# Substitutions in a minibinder against a DUF1292 domain-containing protein

The target is a DUF1292 domain-containing protein from Paenibacillus.

Target sequence: MIAYGGTELKELRFERMEARIEPRDEQWIDVEVRFRLADGSVPPEGFEELSALLICTHDGEIFDIVPQDEGRDCEFRFTESEKQQLRSFYEREVRHRIG

Starting binder sequence: SRELEVKARLKELAEMVQDGAPADDQRALVAEIRGYAAPDELPYVDELERRIDELEVAQGISKEATLAAKRPFRDILQDFVPVVLQAYKAARAQ

The predicted pose of the binder on its target:
Amino acid sequence: MIAYGGTELKELRFERMEARIEPRDEQWIDVEVRFRLADGSVPPEGFEELSALLICTHDGEIFDIVPQDEGRDCEFRFTESEKQQLRSFYEREVRHRIG
Amino acid sequence: SRELEVKARLKELAEMVQDGAPADDQRALVAEIRGYAAPDELPYVDELERRIDELEVAQGISKEATLAAKRPFRDILQDFVPVVLQAYKAARAQ
Repeated sequence: MIAYGGTELKELRFERMEARIEPRDEQWIDVEVRFRLADGSVPPEGFEELSALLICTHDGEIFDIVPQDEGRDCEFRFTESEKQQLRSFYEREVRHRIG
Repeated sequence: SRELEVKARLKELAEMVQDGAPADDQRALVAEIRGYAAPDELPYVDELERRIDELEVAQGISKEATLAAKRPFRDILQDFVPVVLQAYKAARAQ
């Protein structure tokens, strides 16, 4: 994860990913992804409970991937490696449940 | 189609905003969006330009201000996408 305007801090590795699908409206589906951190990965200081929000359309396309702390937006962004872990999990385990 | 060009760029802009891309990169992308926008979509483009300005100011203040400025930006992006998709659907029906 990387702080806004900051340098690379730590690459996180996710394991045991689970998704909760919550349709928001006719256009948007919120997919909350919870996970454990693998290989002794630790989020940046100040996190209570890191999770990911995938903002998706009803046809299953991911529009945005947002890191959250206790279900709220936070001051960090995912690296491309972290986003790819989330996309891989989504395509494998979640997308077929949406449409 | 112009609708797919707008949608693709809105998705790219959402990534730029989330990732903290420079404001000038965001403005260049919004200028491309304006080039494809229908007349009834121009108010959304105008709002995106205002949100870039607000986000740039917030980035000069604090991380907390930056976070607070990102939420309205994301909201406008999520309001604009359905308008473009509706227009796309209508264009295909003709």

All structures and changes in binding described here are computational predictions rather than measurements.

## Binder helix 4 and the target surface around C74 and W28

The first variant carries L67K in helix 4 and ranks far lower than the starting design. The binder's leucine lies against target D73 and C74, whereas the lysine variant cannot be placed reliably on the target. Although D73 is acidic, the site probably favors a nonpolar side chain over a flexible, charged one.

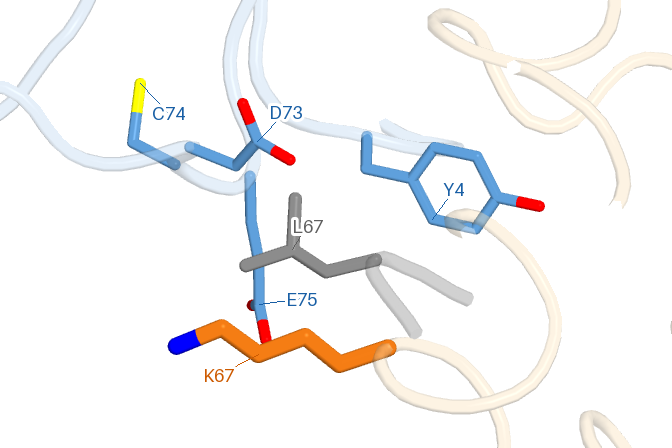
Binder substitution L67K is shown near target Y4, D73, C74 and E75, with the old side chain in gray, the new one in orange and target residues in blue. Dashes in these pictures mark polar contacts in a single prediction; the discussion ignores those that don't recur across predictions.

Combining G20D, Q78M and A87L on the starting design gives higher predicted affinity. Binder Q78 hydrogen-bonds to target R24; methionine gives up that bond, keeps the packing and backbone hydrogen bond with W28, and also rests against target R24 and I55. In a binder loop, D20 forms a salt bridge with target R77 where glycine has no stable contact, while position 87 makes none with either residue. Both the nonpolar packing and the charge pair may help, but their contributions are not separated. This variant becomes the current lead.

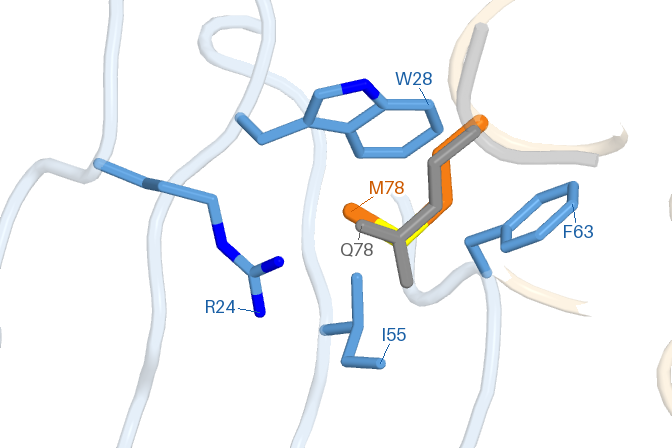
Binder Q78M is shown with target R24, W28, I55 and F63.

With M78R alone, the predicted effect is strongly negative, and no dependable complex emerges. Arginine would bring a positive charge next to target R24 and onto the nonpolar surface of W28 and I55, a likely mismatch on both counts.

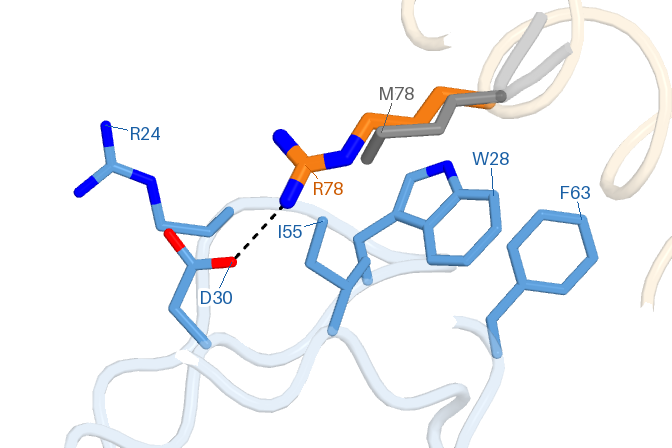
Binder M78R is shown among target R24, W28, D30, I55 and F63.

The pair R74K and V81R scores far below the current lead. Binder R74 contacts target I55 and pairs with D73, and binder V81 sits against the rings of target W28 and F63. The variant's binding mode is uncertain. Lysine preserves the charge at 74, so a charge among the rings seems the harsher change, though neither is tested alone.

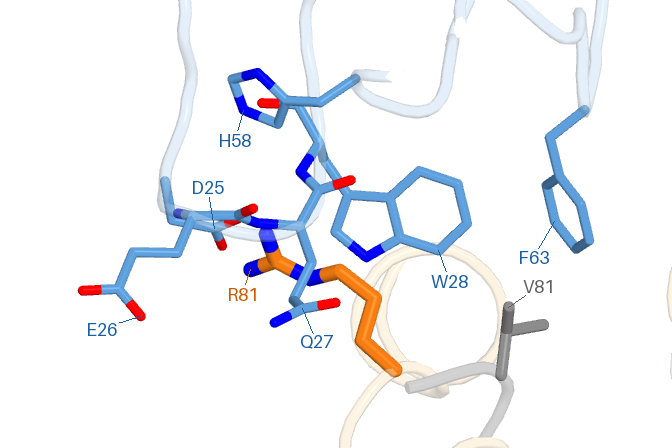
Binder V81R, overlaid on the earlier design's pose, is shown near target Q27, W28, H58 and F63.

Predicted affinity is also much lower with M78D, which yields no reliable placement. Aspartate could in principle pair with target R24, but it is short and costly to remove from water. Since both charges fare badly at 78, nonpolar coverage of target W28 and I55 appears to matter more.

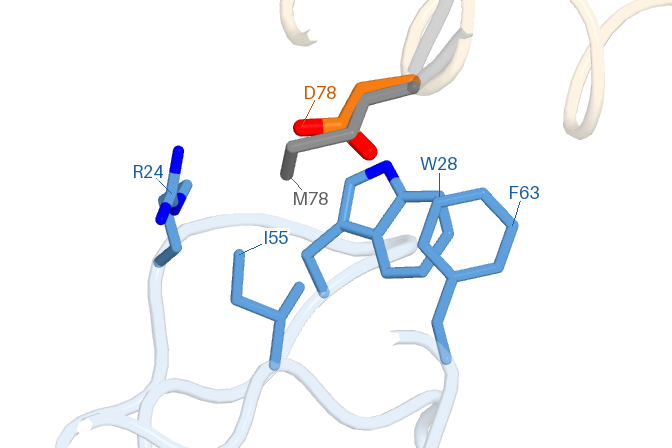
Binder M78D, overlaid on the earlier pose, is shown with target R24, W28, I55 and F63.

A variant with D19K and M78R ranks far lower, and its interface is unresolved. In helix 1, binder D19 makes a backbone hydrogen bond to target R77 and a salt bridge with K83, so lysine would face like charges. M78R already produces a large drop alone, however, leaving the cost of D19K unknown.

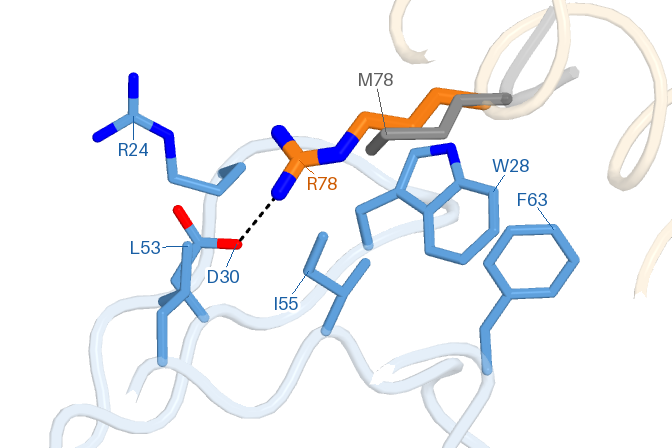
Binder M78R is shown beside target R24, W28, D30, L53, I55 and F63.

Together, K11I, D20S and M78V have a large negative predicted effect, with no trustworthy complex to inspect. Binder K11 hydrogen-bonds to the backbone of target I62 and touches F63, and an isoleucine side chain cannot make that bond. Serine lacks the charge that pairs with target R77, and valine may be too short to span methionine's site. Any of these could contribute.

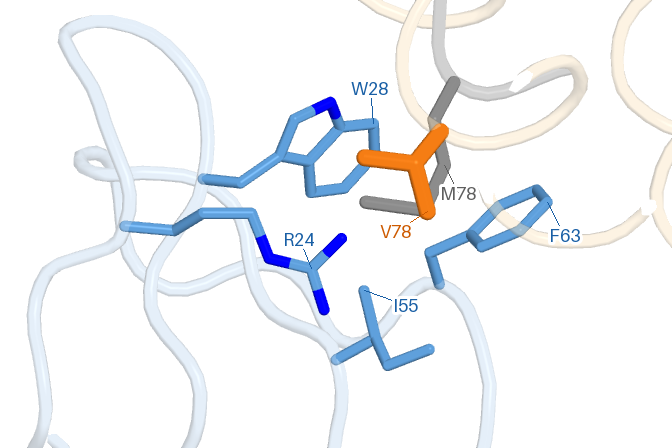
Binder M78V is shown with target R24, W28, I55 and F63.

## Binder helices 1 and 4 around target F63

The helix 1 substitution L10H scores far below the current lead and leaves the binder's placement uncertain. Binder L10 only grazes target F63, so direct contacts do not explain the drop. The leucine may instead support the binder's own helical packing.

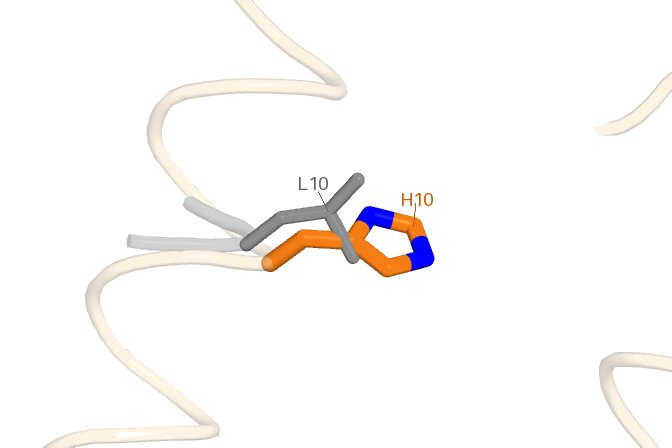
Binder L10H is shown with no target residue close enough to be drawn.

When Q18L, S62W and L67N are combined, predicted affinity is much lower and no clear binding mode is found. In the current lead, binder Q18 meets target V66, binder L67 covers target D73 and C74, and S62 has no lasting contact. A polar residue at 67 recalls L67K, but the other substitutions may share responsibility.

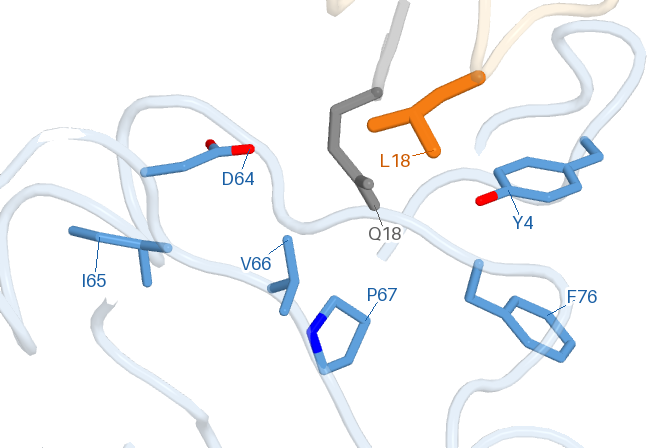
Binder Q18L is shown near target D64, I65, V66, P67 and F76.

The variant carrying D20M, S62K and M78A ranks far lower, again without a credible complex. Methionine at 20 cannot form the salt bridge to target R77, and alanine at 78 removes most of the side chain that covers target W28 and I55. These losses are plausible causes, although an effect of S62K cannot be excluded.

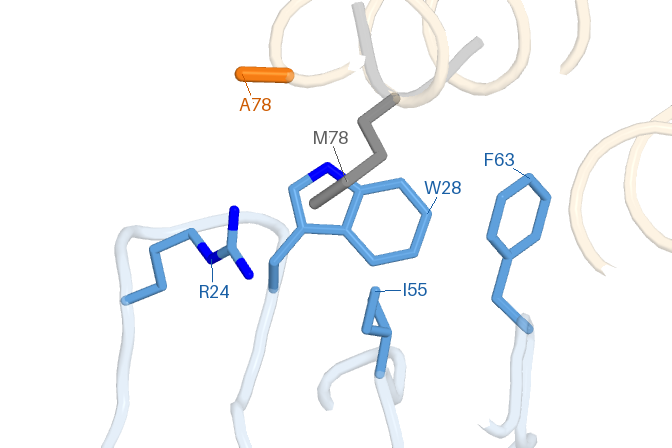
Binder M78A, overlaid on the earlier pose, is shown with target R24, W28, I55 and F63.

For A14H, the predicted effect is strongly negative. The binder's alanine fits against target F63, whereas histidine contacts and hydrogen-bonds to target D64. Meanwhile, binder K11 loses its bond to the target I62 backbone, and binder D19 and D20 lose their salt bridges to target K83 and R77. The larger side chain apparently unsettles helix 1, costing more than its new bond returns.

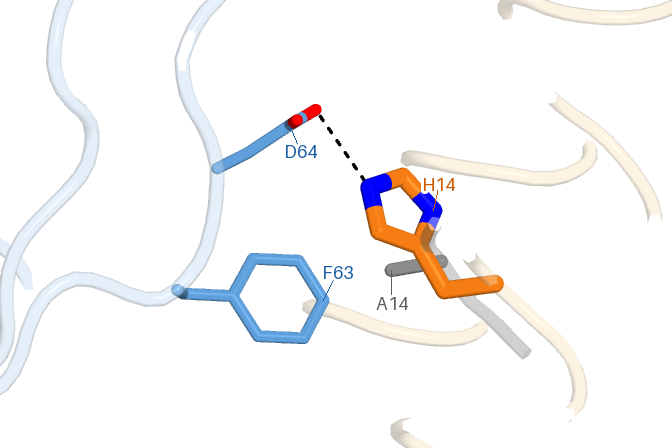
Binder A14H is shown beside target F63 and D64.

The single substitution V81Y scores above the current lead. Tyrosine keeps valine's contacts with target W28 and F63, extends to T57 and hydrogen-bonds to E61. Its ring probably suits the aromatic patch while its hydroxyl serves the polar rim. Elsewhere, binder E15 gains salt bridges with target K83 and R87, though it also approaches the like-charged E80. V81Y is carried forward.

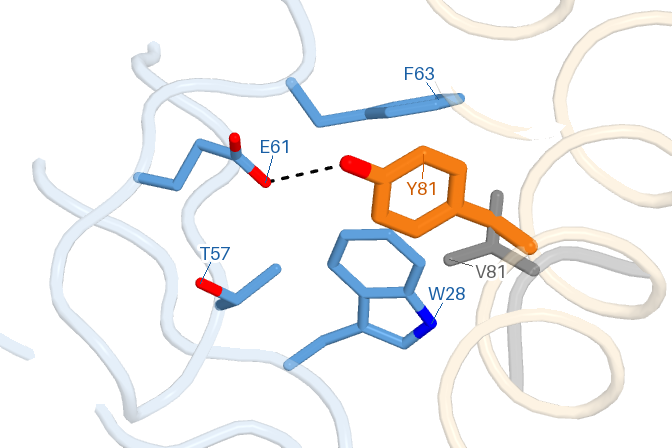
Binder V81Y is shown with target W28, T57, E61 and F63.

Adding A14V, R74P and Y81N to this new lead makes predicted affinity far lower, and the complex is poorly defined. Valine may crowd target F63, and asparagine lacks tyrosine's ring and reach. Proline cannot pair with target D73 and is likely to distort helix 4. The individual costs remain unknown.

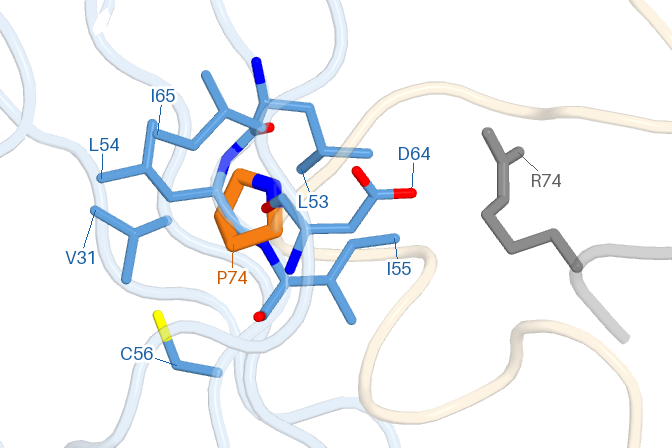
Binder R74P, overlaid on the earlier pose, is shown near target L53, I55 and D64.

A14F, E15W and K63Y together rank far lower, with no reliable arrangement of the two chains. Phenylalanine adds bulk at 14, where histidine is already unfavorable. The other substitutions remove the charges that link binder E15 to target K83 and R87, and binder K63 to target E75. Crowding and lost charge pairs are both possible explanations.

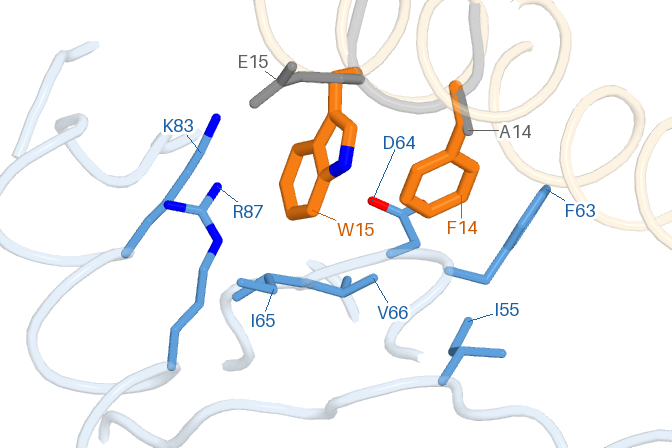
Binder E15W and A14F, overlaid on the earlier pose, are shown near target F63, D64, V66, K83 and R87.

The combination of K7R, R74E and P82S scores far below the current lead. Despite its charge, binder R7 does not keep lysine's salt bridge with target E61. Binder E74 loses the contacts with target I55 and D73 and lies near the acidic D64. Binder S82 still touches target Q27, and hydrogen-bonds to W28 in place of proline's packing. Charge reversal at 74 is a reasonable suspect, but it is not isolated, and binder E15 and K63 also lose salt bridges.

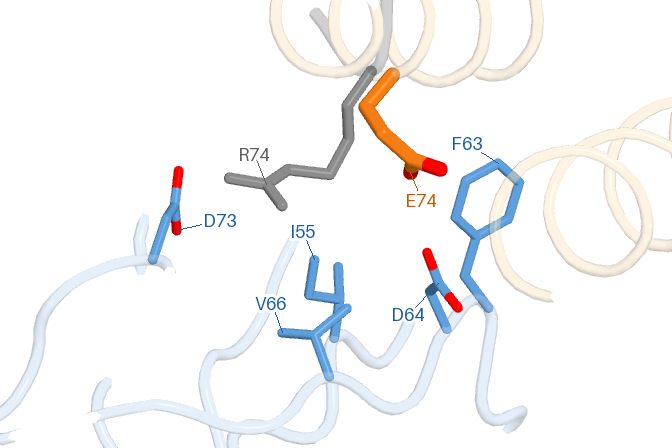
Binder R74E is shown with target I55, F63, D64, V66 and D73.

## The start of binder helix 4 and target Y4

With K63S and P82A, the predicted effect is positive. Binder S63 gives up lysine's salt bridge to target E75 but stays against Y4 and E75 and hydrogen-bonds to the Y4 backbone. Binder A82 retains proline's contacts with target Q27 and W28, and alanine generally suits a helix better. Binder L67 and K70 now reach target Y4, and binder L85 reaches target T57, although binder K11 and E15 lose contacts with target F63 and K83, respectively. Helix 4 may seat better as a result of either substitution. Both enter the current lead.

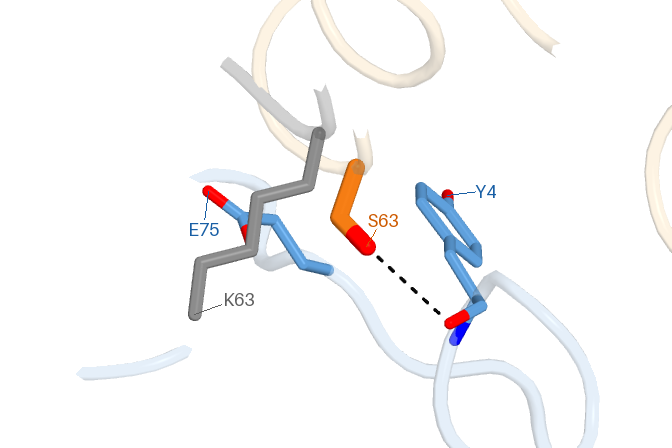
Binder K63S is shown beside target Y4 and E75.

Predicted affinity is much lower for E64H. Binder E64 only brushes target E75, and histidine makes no stable contact, yet the binder shifts on the target. Binder Q18 and R74 find new partners, while the salt bridges from K7 and D20 and the contact of A14 with target F63 disappear. The local contacts do not explain this movement.

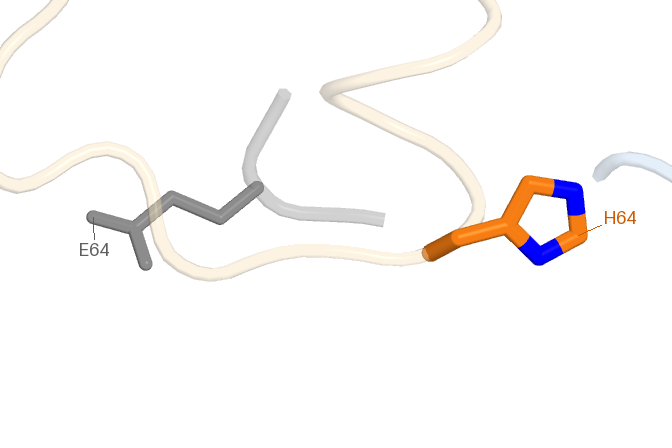
Binder E64H is shown with the old binder overlaid on the new pose and no target residue close enough to be drawn.

## Contacts with target F63 and K83

A variant bearing L10W and L77M ranks far lower. Tryptophan makes fuller contact with target F63 than L10 does, and methionine at 77 keeps leucine's contact with the same ring. Binder Y81 gains contact with target T57 but loses its hydrogen bond to E61. The substitutions may disturb packing around F63 or within the binder, though these modest contact changes hardly account for so large a drop.

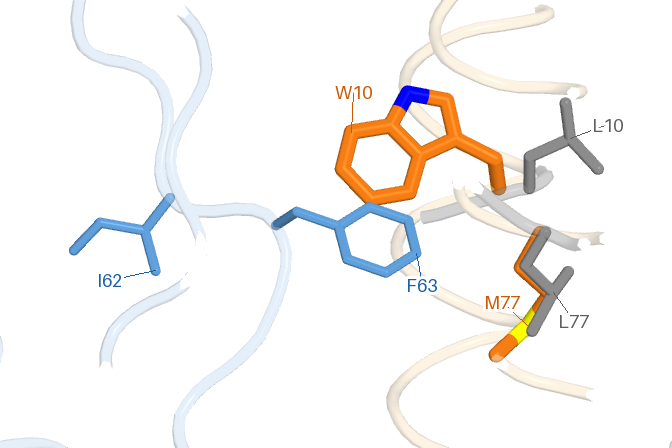
Binder L10W and L77M are shown with target I62 and F63.

With D19E and T66V, predicted affinity is essentially unchanged. Binder E19 keeps the salt bridge to target K83 but comes near the acidic E80, and valine at 66 touches target Y4 as threonine does. Binder Q18 gains hydrogen bonds to target D64, K83 and the I65 backbone, without net benefit. Preserving charge at 19 and shape at 66 seems to be tolerated, and neither substitution is kept.

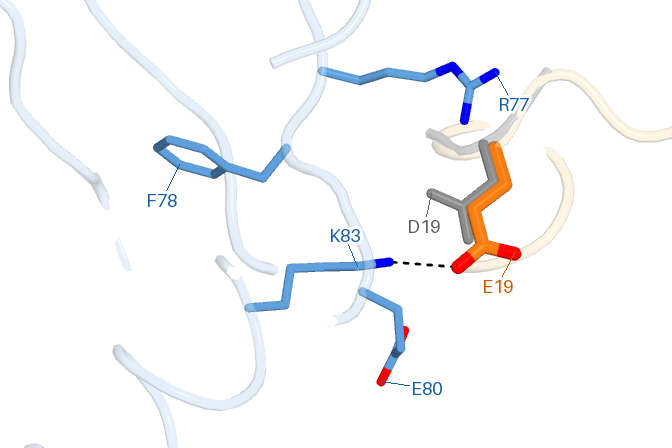
Binder D19E is shown near target R77, F78, E80 and K83.

## The whole interface

The best design carries G20D, K63S, Q78M, V81Y, P82A and A87L. It ranks far higher than the starting design, and its interface is predicted with confidence.

Final binder sequence: SRELEVKARLKELAEMVQDDAPADDQRALVAEIRGYAAPDELPYVDELERRIDELEVAQGISSEATLAAKRPFRDILMDFYAVVLQLYKAARAQ

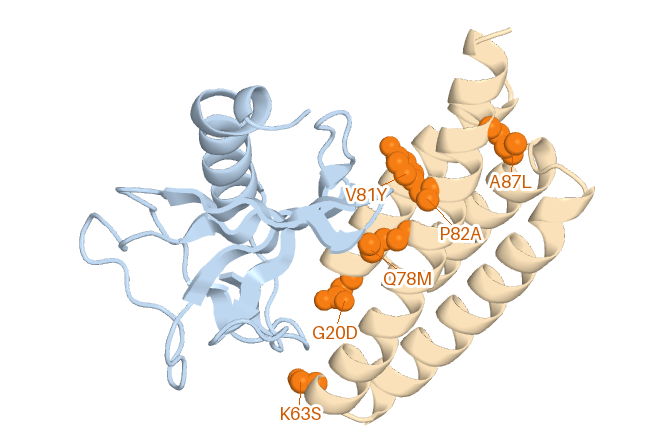
The final complex is shown with the target in pale blue, the binder in pale orange and side chains that differ from the start as orange spheres.

The predictions favor a binder whose helix 4 covers target W28, I55 and F63 with uncharged side chains: leucine at 77, methionine at 78 and, at 81, a tyrosine that also hydrogen-bonds to target E61. Leucine at 67 extends the interface toward target Y4 and C74, and serine at 63 with alanine at 82 is favored as a pair. On helix 1, position 14 appears to need a small side chain against target F63.

Around this center, the favored design matches charges, pairing binder K7, R74 and K89 with target E61, D73 and D59, and binder D19 and D20 with target K83 and R77. The predictions disfavor either charge at 78, lysine at 67 and bulk at 14, as well as every tested combination that replaces R74. They also favor retaining binder L10 and E64, where histidine sharply lowers predicted affinity even though the original residues scarcely meet the target.